A nanobody against a DUF3310 domain-containing protein

The target is a DUF3310 domain-containing protein: MSVDLVNNPPHYSAFGFESLELLEKVFNLMPEKNMIFYIGNALKYSIRSKFKGNEIQDLKKIEFYIKRCSKLISEDFKIFESKEIMCYLTKISEKDFKLFLLINDIIHFALNPSQRNYNAVENHIKKYIRERI

The starting nanobody, numbered sequentially like the target, is: QVQLVESGGGLVQPRGSLRLSCAASGFTSSIYAMSWYRQAPGKEREMVSTITLDSGYTNYSDSVKGRFTISRDNAKNTVYLHMNSLKPEDTAVYYCNAHSLAFKPWGQGTQVTVSS

The two are predicted to dock like this:
């Protein structure tokens, strides 16, 4: 607390939290543990993509890792509640609303890895990239 | 199992005003944001506005900024879209959508028609 002055988010904590905190909460709830590496990288590049220099390249990495989940899809139906994840998503929305919508779809797919949710997140990533070219 | 019911649509004259409501029921504790979308005939559904339920942060599409206001009543699990200075181009079916970890439900829509 004494070191982290609130008005300046660093590269990996631009949203007021360390990205690993969010990732660990998501991983704990994921029904398909064999997706963790792919979802983890997709979320990492999503959070990092806010910083210029390699945004399109980072966005294409998100698409790459999400596509690796295509053979791991399941039709699990689960009800999840996590105030912690919702709090992190709210913090992201306060800084970059369109990025929040993308990360929300990634997390929703990670927790509910159906074909419908896979299609939704992949289409969203393509649209998100298209809007930034 | 989250259900959304939109209401408040109707026929209105240009420059008129209308208030839409979206009431949520079911596992509403899982909802952290709610959005309004609209779809005009022959067009893709587009985002109009979103509000985060905890912080109350709002976002608007460029086409409605300054004319529409989204608000919430968390005690009633309801969000509102206050539409002012309505134009014929605002004619569409307006849909409510909720963002939650488990569900992304849609309402059935409410028609808004702005006469020309």
């Amino acid at each position: 607390m004494s070191v982290d002055l609130v008005n300046n988010p660093p590269h990996y904590s631009a949203f007021g939290f360390e990205s690993l905190e969010l990732l660990e909460k998501v991983f704990n709830l994921m029904p398909e543990k064999n997706m963790i590496f792919y979802i983890g990288n997709a979320l990492k590049y999503s959070i990092r993509s806010k910083f210029k220099g390699n945004e399109i390249q980072d966005l294409k990495k998100i698409e790459f890792y999400i596509k690796r989940c295509s053979k791991l899809i399941s039709e699990d139906f689960k009800i999840f509640e996590s105030k912690e994840i919702m709090c992190y998503l709210t913090k992201i929305s306060e800084k970059d609303f369109k990025l929040f919508l993308l990360i929300n779809d990634i997390i929703h797919f990670a927790l509910n890895p159906s074909q419908r949710n896979y299609n939704a997140v992949e289409n969203h990533i393509k649209k998100y990239i298209r809007e930034r070219i | 199992q989250v259900q959304l019911v939109e209401s408040g649509g109707g026929l209105v004259q240009p420059r008129g005003s209308l208030r839409l409501s979206c009431a949520a029921s079911g596992f509403t504790s899982s909802i952290y944001a709610m959005s309004w979308y609209r779809q005009a005939p022959g067009k893709e559904r587009e985002m109009v506005s979103t509000i985060t339920l905890d912080s109350g942060y709002t976002n608007y599409s460029d086409s409605v900024k300054g004319r529409f206001t989204i608000s919430r009543d968390n005690a009633k699990n309801t969000v509102y879209l206050h539409m002012n200075s309505l134009k014929p181009e605002d004619t569409a079916v307006y849909y409510c959508n909720a963002h939650s970890l488990a569900f992304k439900p849609w309402g059935q829509g409410t028609q808004v028609t702005v006469s020309s």

The structures and binding effects described here, however plausible, are computed predictions and not measurements.

The first candidate changes the binder's phenylalanine 27 to tyrosine, in CDR1, where the ring rests on target Ile79. The predicted hold on the target is neither tighter nor looser. Tyr27 keeps that contact and hydrogen-bonds to target Glu81, a bond that may only repay the water it displaces. The starting design remains the template, the best design so far.

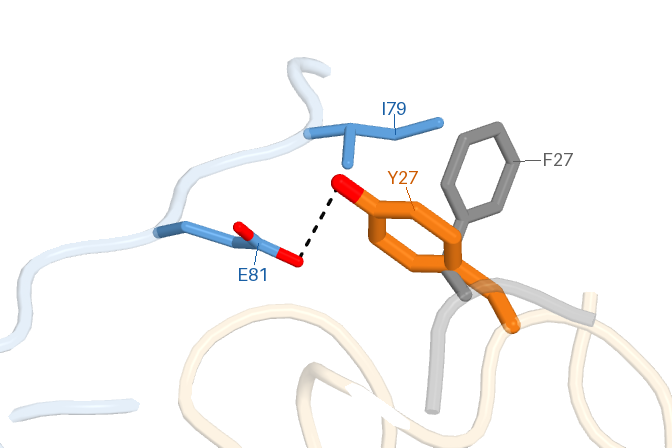
Phenylalanine 27 to tyrosine beside target Ile79 and Glu81, with the old side chain gray, the new one orange and target residues blue. Here and below, any dashes link polar atoms that lie close in one sampled model; some don't hold up in repeat predictions, and the text doesn't count them.

The next candidate changes tyrosine 32 to arginine and threonine 52 to alanine. Tyr32, in CDR1, lies against target Met86, Leu89 and Phe100 and hydrogen-bonds to target Asn104; Thr52, in CDR2, grazes target Thr90 and Ser93. Predicted affinity decreases sharply, and no reliable binding geometry emerges. A charge probably suits the hydrophobic patch poorly, though either edit could be responsible.

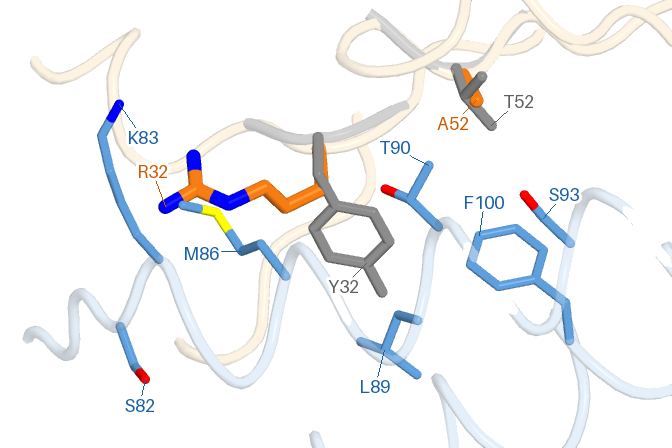
Tyrosine 32 to arginine and threonine 52 to alanine, overlaid on the template's pose near target Met86, Leu89, Thr90 and Phe100.

Another pairs tyrosine 32 to glutamate with leucine 101 to phenylalanine. Leu101, in CDR3, nestles among target Ser82, Ile85, Met86 and Leu111. So edited, the binder is expected to bind far less strongly. Its placement is uncertain, but burying a carboxylate and crowding the leucine's niche are both plausible costs.

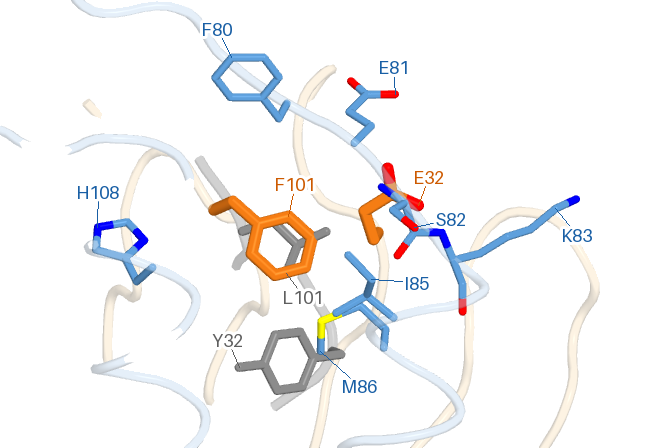
Tyrosine 32 to glutamate and leucine 101 to phenylalanine, with target Ser82, Ile85 and Met86.

Next come threonine 52 to phenylalanine and alanine 102 to serine. Thr52 hardly reaches the target, while Ala102, in CDR3, touches target Ile79. Predicted binding rises above the template's. Phe52 spreads over target Thr90, Ser93 and Phe100, and Ser102 adds a hydrogen bond to the backbone of target Phe80. Filling a gap and pairing with an exposed backbone could each help. Both edits enter the template.

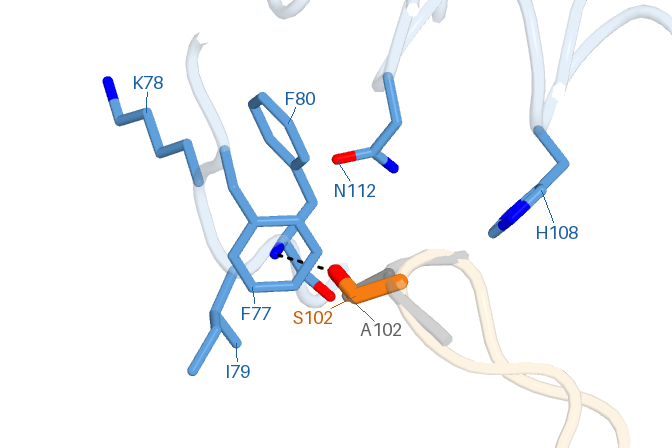
Alanine 102 to serine beside target Ile79 and Phe80.

The following candidate changes phenylalanine 52 to leucine and phenylalanine 103 to asparagine. The first ring covers the helical surface just described; the second, in CDR3, meets target Phe77 and Ile79. The modelled hold is looser. Leu52 retains only target Thr90, and Asn103 merely brushes target His108. Lost nonpolar contact probably outweighs a new bond from binder Tyr57 to the backbone of target Glu94.

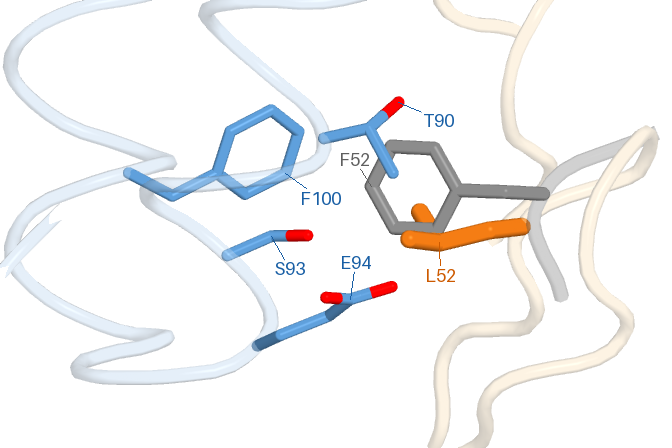
Phenylalanine 52 to leucine near target Thr90, Ser93 and Phe100.

Tyrosine 32 to leucine, on the hydrophobic patch, is then combined with lysine 104 to threonine. Lys104, in CDR3, forms a salt bridge with target Asp105 and leans on target His108. Computed affinity falls steeply, with no dependable model of the complex. Leucine may lack the breadth of a ring, but its effect cannot be separated from threonine's.

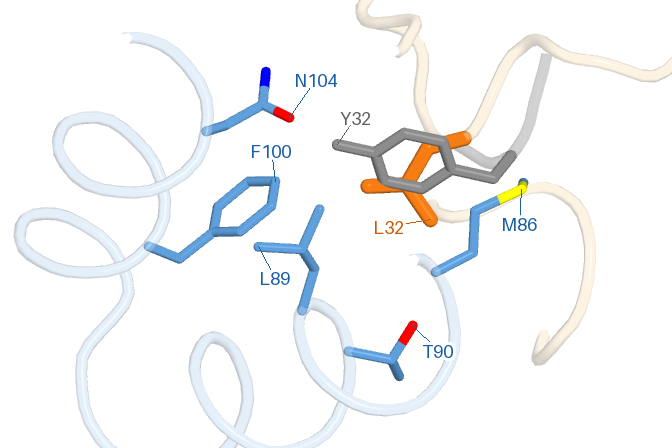
Tyrosine 32 to leucine among target Met86, Leu89 and Phe100.

The next edits are tyrosine 57 to histidine and leucine 101 to asparagine. Tyr57, in CDR2, rests against target Glu94, and Leu101 now contacts target residues Phe80 to Ser82, Ile85 and Leu111. This binder is predicted to bind less strongly. His57 only skims the surface, while Asn101 makes hydrogen bonds to target Glu81 and Ser82 but loses Phe80 and Ile85. The polar gains seem a poor exchange for the packing.

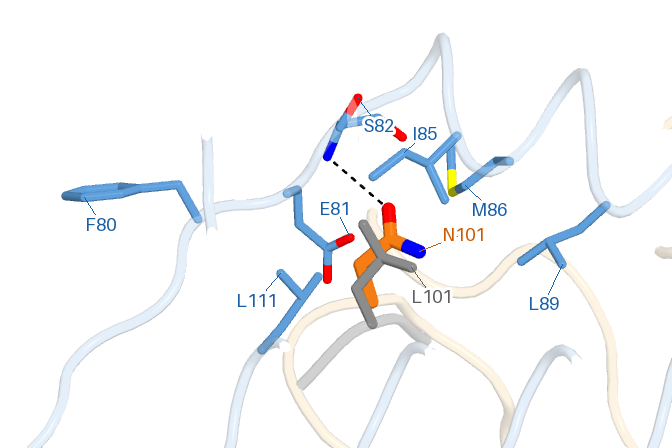
Leucine 101 to asparagine near target Phe80, Glu81, Ser82 and Ile85.

Serine 102 to aspartate alone replaces the hydroxyl that bonds to the backbone of target Phe80. Predicted binding drops far below the template's, and the binder finds no convincing position. Aspartate cannot donate a hydrogen bond as serine does, and its charge is probably costly so close to the target loop.

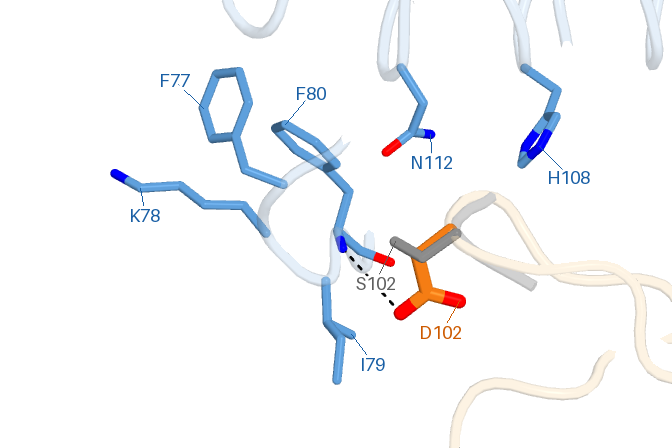
Serine 102 to aspartate beside target Lys78, Ile79 and Phe80.

Lysine 104 to asparagine, also alone, replaces the binder's salt-bridge partner for target Asp105. The predicted hold is tighter. The bridge disappears, but contact with target His108 persists, binder Ser100 takes over from Leu101 in making a backbone bond to that histidine, and Ser102 reaches target Phe77. The shorter side chain may let CDR3 settle more closely. The template adopts it.

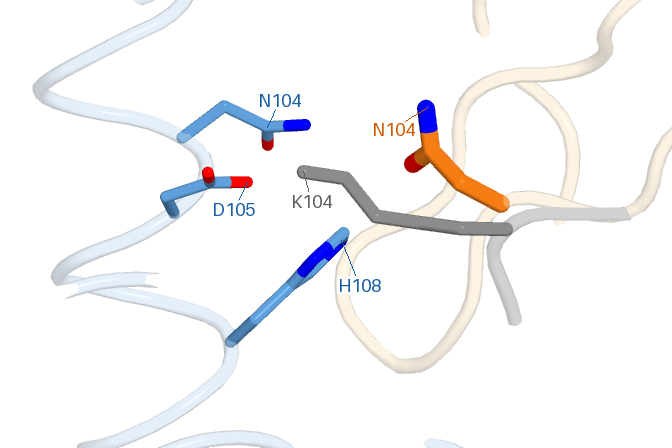
Lysine 104 to asparagine with target Asn104, Asp105 and His108.

Aspartate 54 to glutamate lengthens a CDR2 residue that has no lasting target contact. Predicted affinity is maintained. Glu54 forms a salt bridge with target Lys83, but binder Glu44 approaches the like-charged target Glu131 and Ser102 leaves target Ile79, perhaps cancelling any gain. The template keeps aspartate.

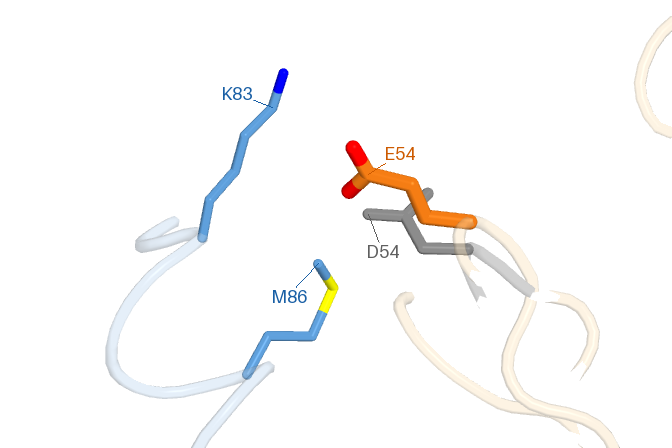
Aspartate 54 to glutamate near target Lys83 and Met86.

Another candidate changes tyrosine 32 to phenylalanine and serine 55 to threonine. Tyr32 bonds to target Asn104 from the hydrophobic patch, and Ser55, in CDR2, lightly touches target Thr90. The edited binder is expected to bind more strongly. Phe32 keeps the packing, the backbone of binder Ser100 now bonds to target Asn104, and Thr55 remains marginal. The ring thus appears to matter more than its hydroxyl, though neither edit is tested alone. Both are carried forward.

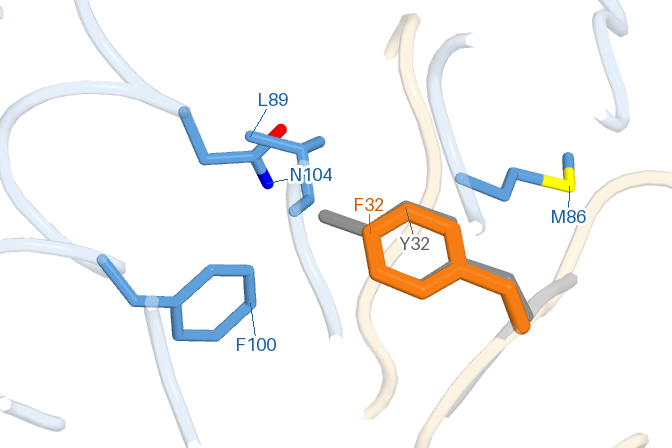
Tyrosine 32 to phenylalanine among target Met86, Leu89, Phe100 and Asn104.

Histidine 99 to tyrosine alters a CDR3 residue that by now lies against target Phe100. Computed binding goes up. Tyr99 covers target Leu101 as well, and the binder's Asn104 gains hydrogen bonds to the target's Asn104 and His108. The larger ring probably fills this nonpolar surface better and steadies the loop. It joins the template.

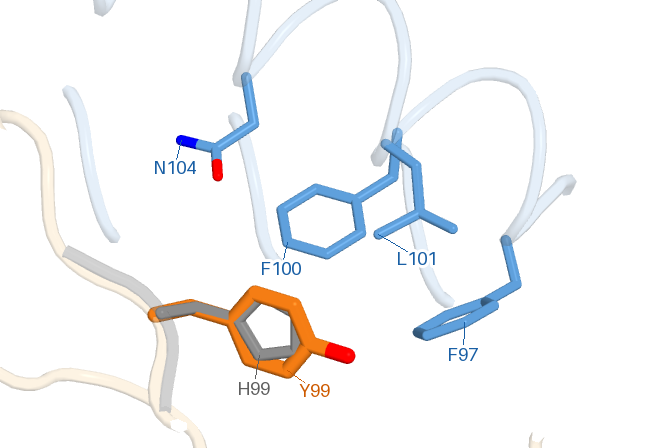
Histidine 99 to tyrosine beside target Phe100 and Leu101.

Aspartate 54 to leucine comes with threonine 55 to asparagine; the former has no stable partner and the latter just grazes target Thr90. The modelled hold is tighter. Leu54 meets target Met86 and Asn55 hydrogen-bonds to target Glu94. Each offers chemistry suited to its neighbour, so the credit cannot be divided. The template takes both.

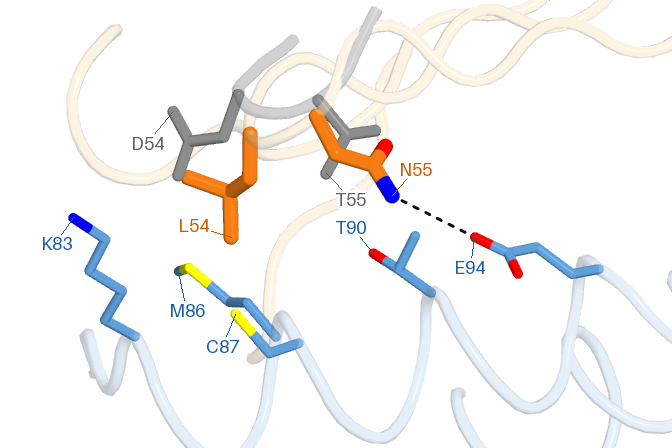
Aspartate 54 to leucine and threonine 55 to asparagine, near target Met86, Thr90 and Glu94.

Tyrosine 99 to leucine is then paired with asparagine 104 to glutamine. Tyr99 spans target Phe100 and Leu101, and the binder's Asn104 bonds to target Asn104 and His108. Predicted affinity decreases greatly. Leu99 loses target Leu101, Gln104 loses the hydrogen bonds, and binder Ser100 gives up its backbone bonds too. Despite new contacts with target Phe97, the CDR3 network seems sensitive to side-chain shape and length.

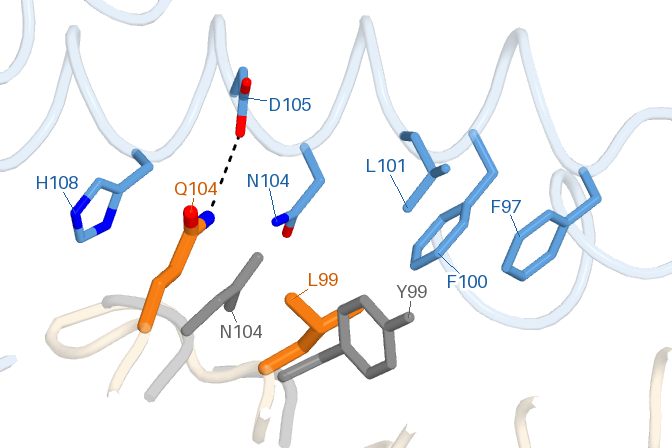
Tyrosine 99 to leucine and asparagine 104 to glutamine, with target Phe100, Leu101, Asn104 and His108.

The next candidate changes serine 29 to isoleucine and serine 102 to threonine. Ser29, in CDR1, bonds to target Glu81, and Ser102 to the backbone of target Lys78 and Phe80. It is expected to bind about as strongly as the template. Ile29 takes over target Ile79 from binder Phe27 and Phe103, binder Ser30 bonds to Glu81, and Thr102 keeps the bond to Phe80 but not Lys78. Gains and losses appear to balance, and neither edit is kept.

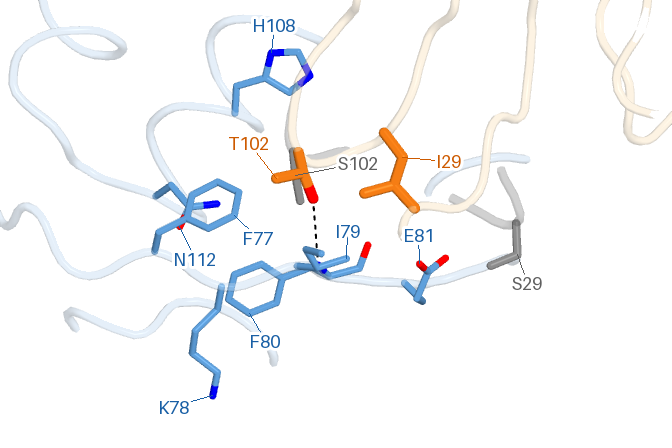
Serine 29 to isoleucine and serine 102 to threonine along target Lys78, Ile79, Phe80 and Glu81.

Serine 102 to threonine, at the target loop, returns with tyrosine 99 to aspartate, replacing the ring on target Phe100 and Leu101. Predicted binding falls far below the template's, leaving no trustworthy pose. Since threonine was tolerated in the previous pairing, a charge on this nonpolar surface is the likelier cause.

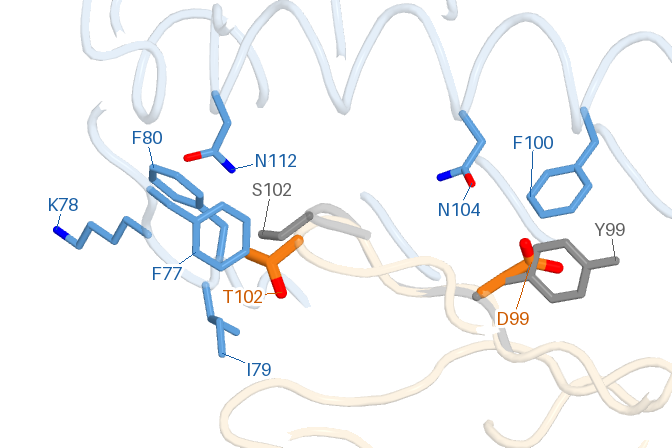
Tyrosine 99 to aspartate and serine 102 to threonine, overlaid on the template's pose near target Phe80, Phe100 and Asn104.

The best design is therefore the template that acquired Leu54 and Asn55, and it also carries Phe32, Phe52, Tyr99, Ser102 and Asn104. It has a confidently modelled interface and is predicted to bind far better than the start. Its sequence is: QVQLVESGGGLVQPRGSLRLSCAASGFTSSIFAMSWYRQAPGKEREMVSTIFLLNGYTNYSDSVKGRFTISRDNAKNTVYLHMNSLKPEDTAVYYCNAYSLSFNPWGQGTQVTVSS

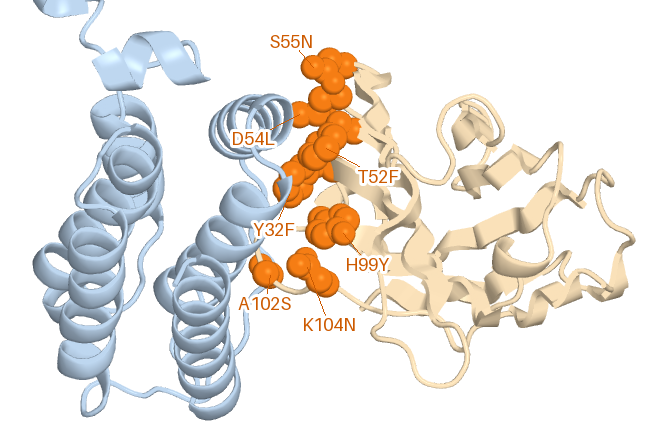
The final complex, with the target pale blue, the binder pale orange and side chains that differ from the start shown as orange spheres.

Against this target, the predictions favor aromatic rings at binder positions 32, 52 and 99, covering the helical surface around target Met86, Leu89, Thr90, Phe100 and Leu101. They also favor keeping binder Leu101 by target Ile85 and binder Phe103 on target Phe77 and Ile79, with leucine at 54 beside target Met86, although much of this evidence comes from paired edits.

The favored polar residues are short and neutral: serine at 102 for the target loop's backbone, asparagine at 104 for target Asn104 and His108, and asparagine at 55 for target Glu94. Salt bridges show no predicted advantage here. The predictions argue for avoiding charges at binder positions 32, 99 and 102, and against trading the central rings for smaller side chains.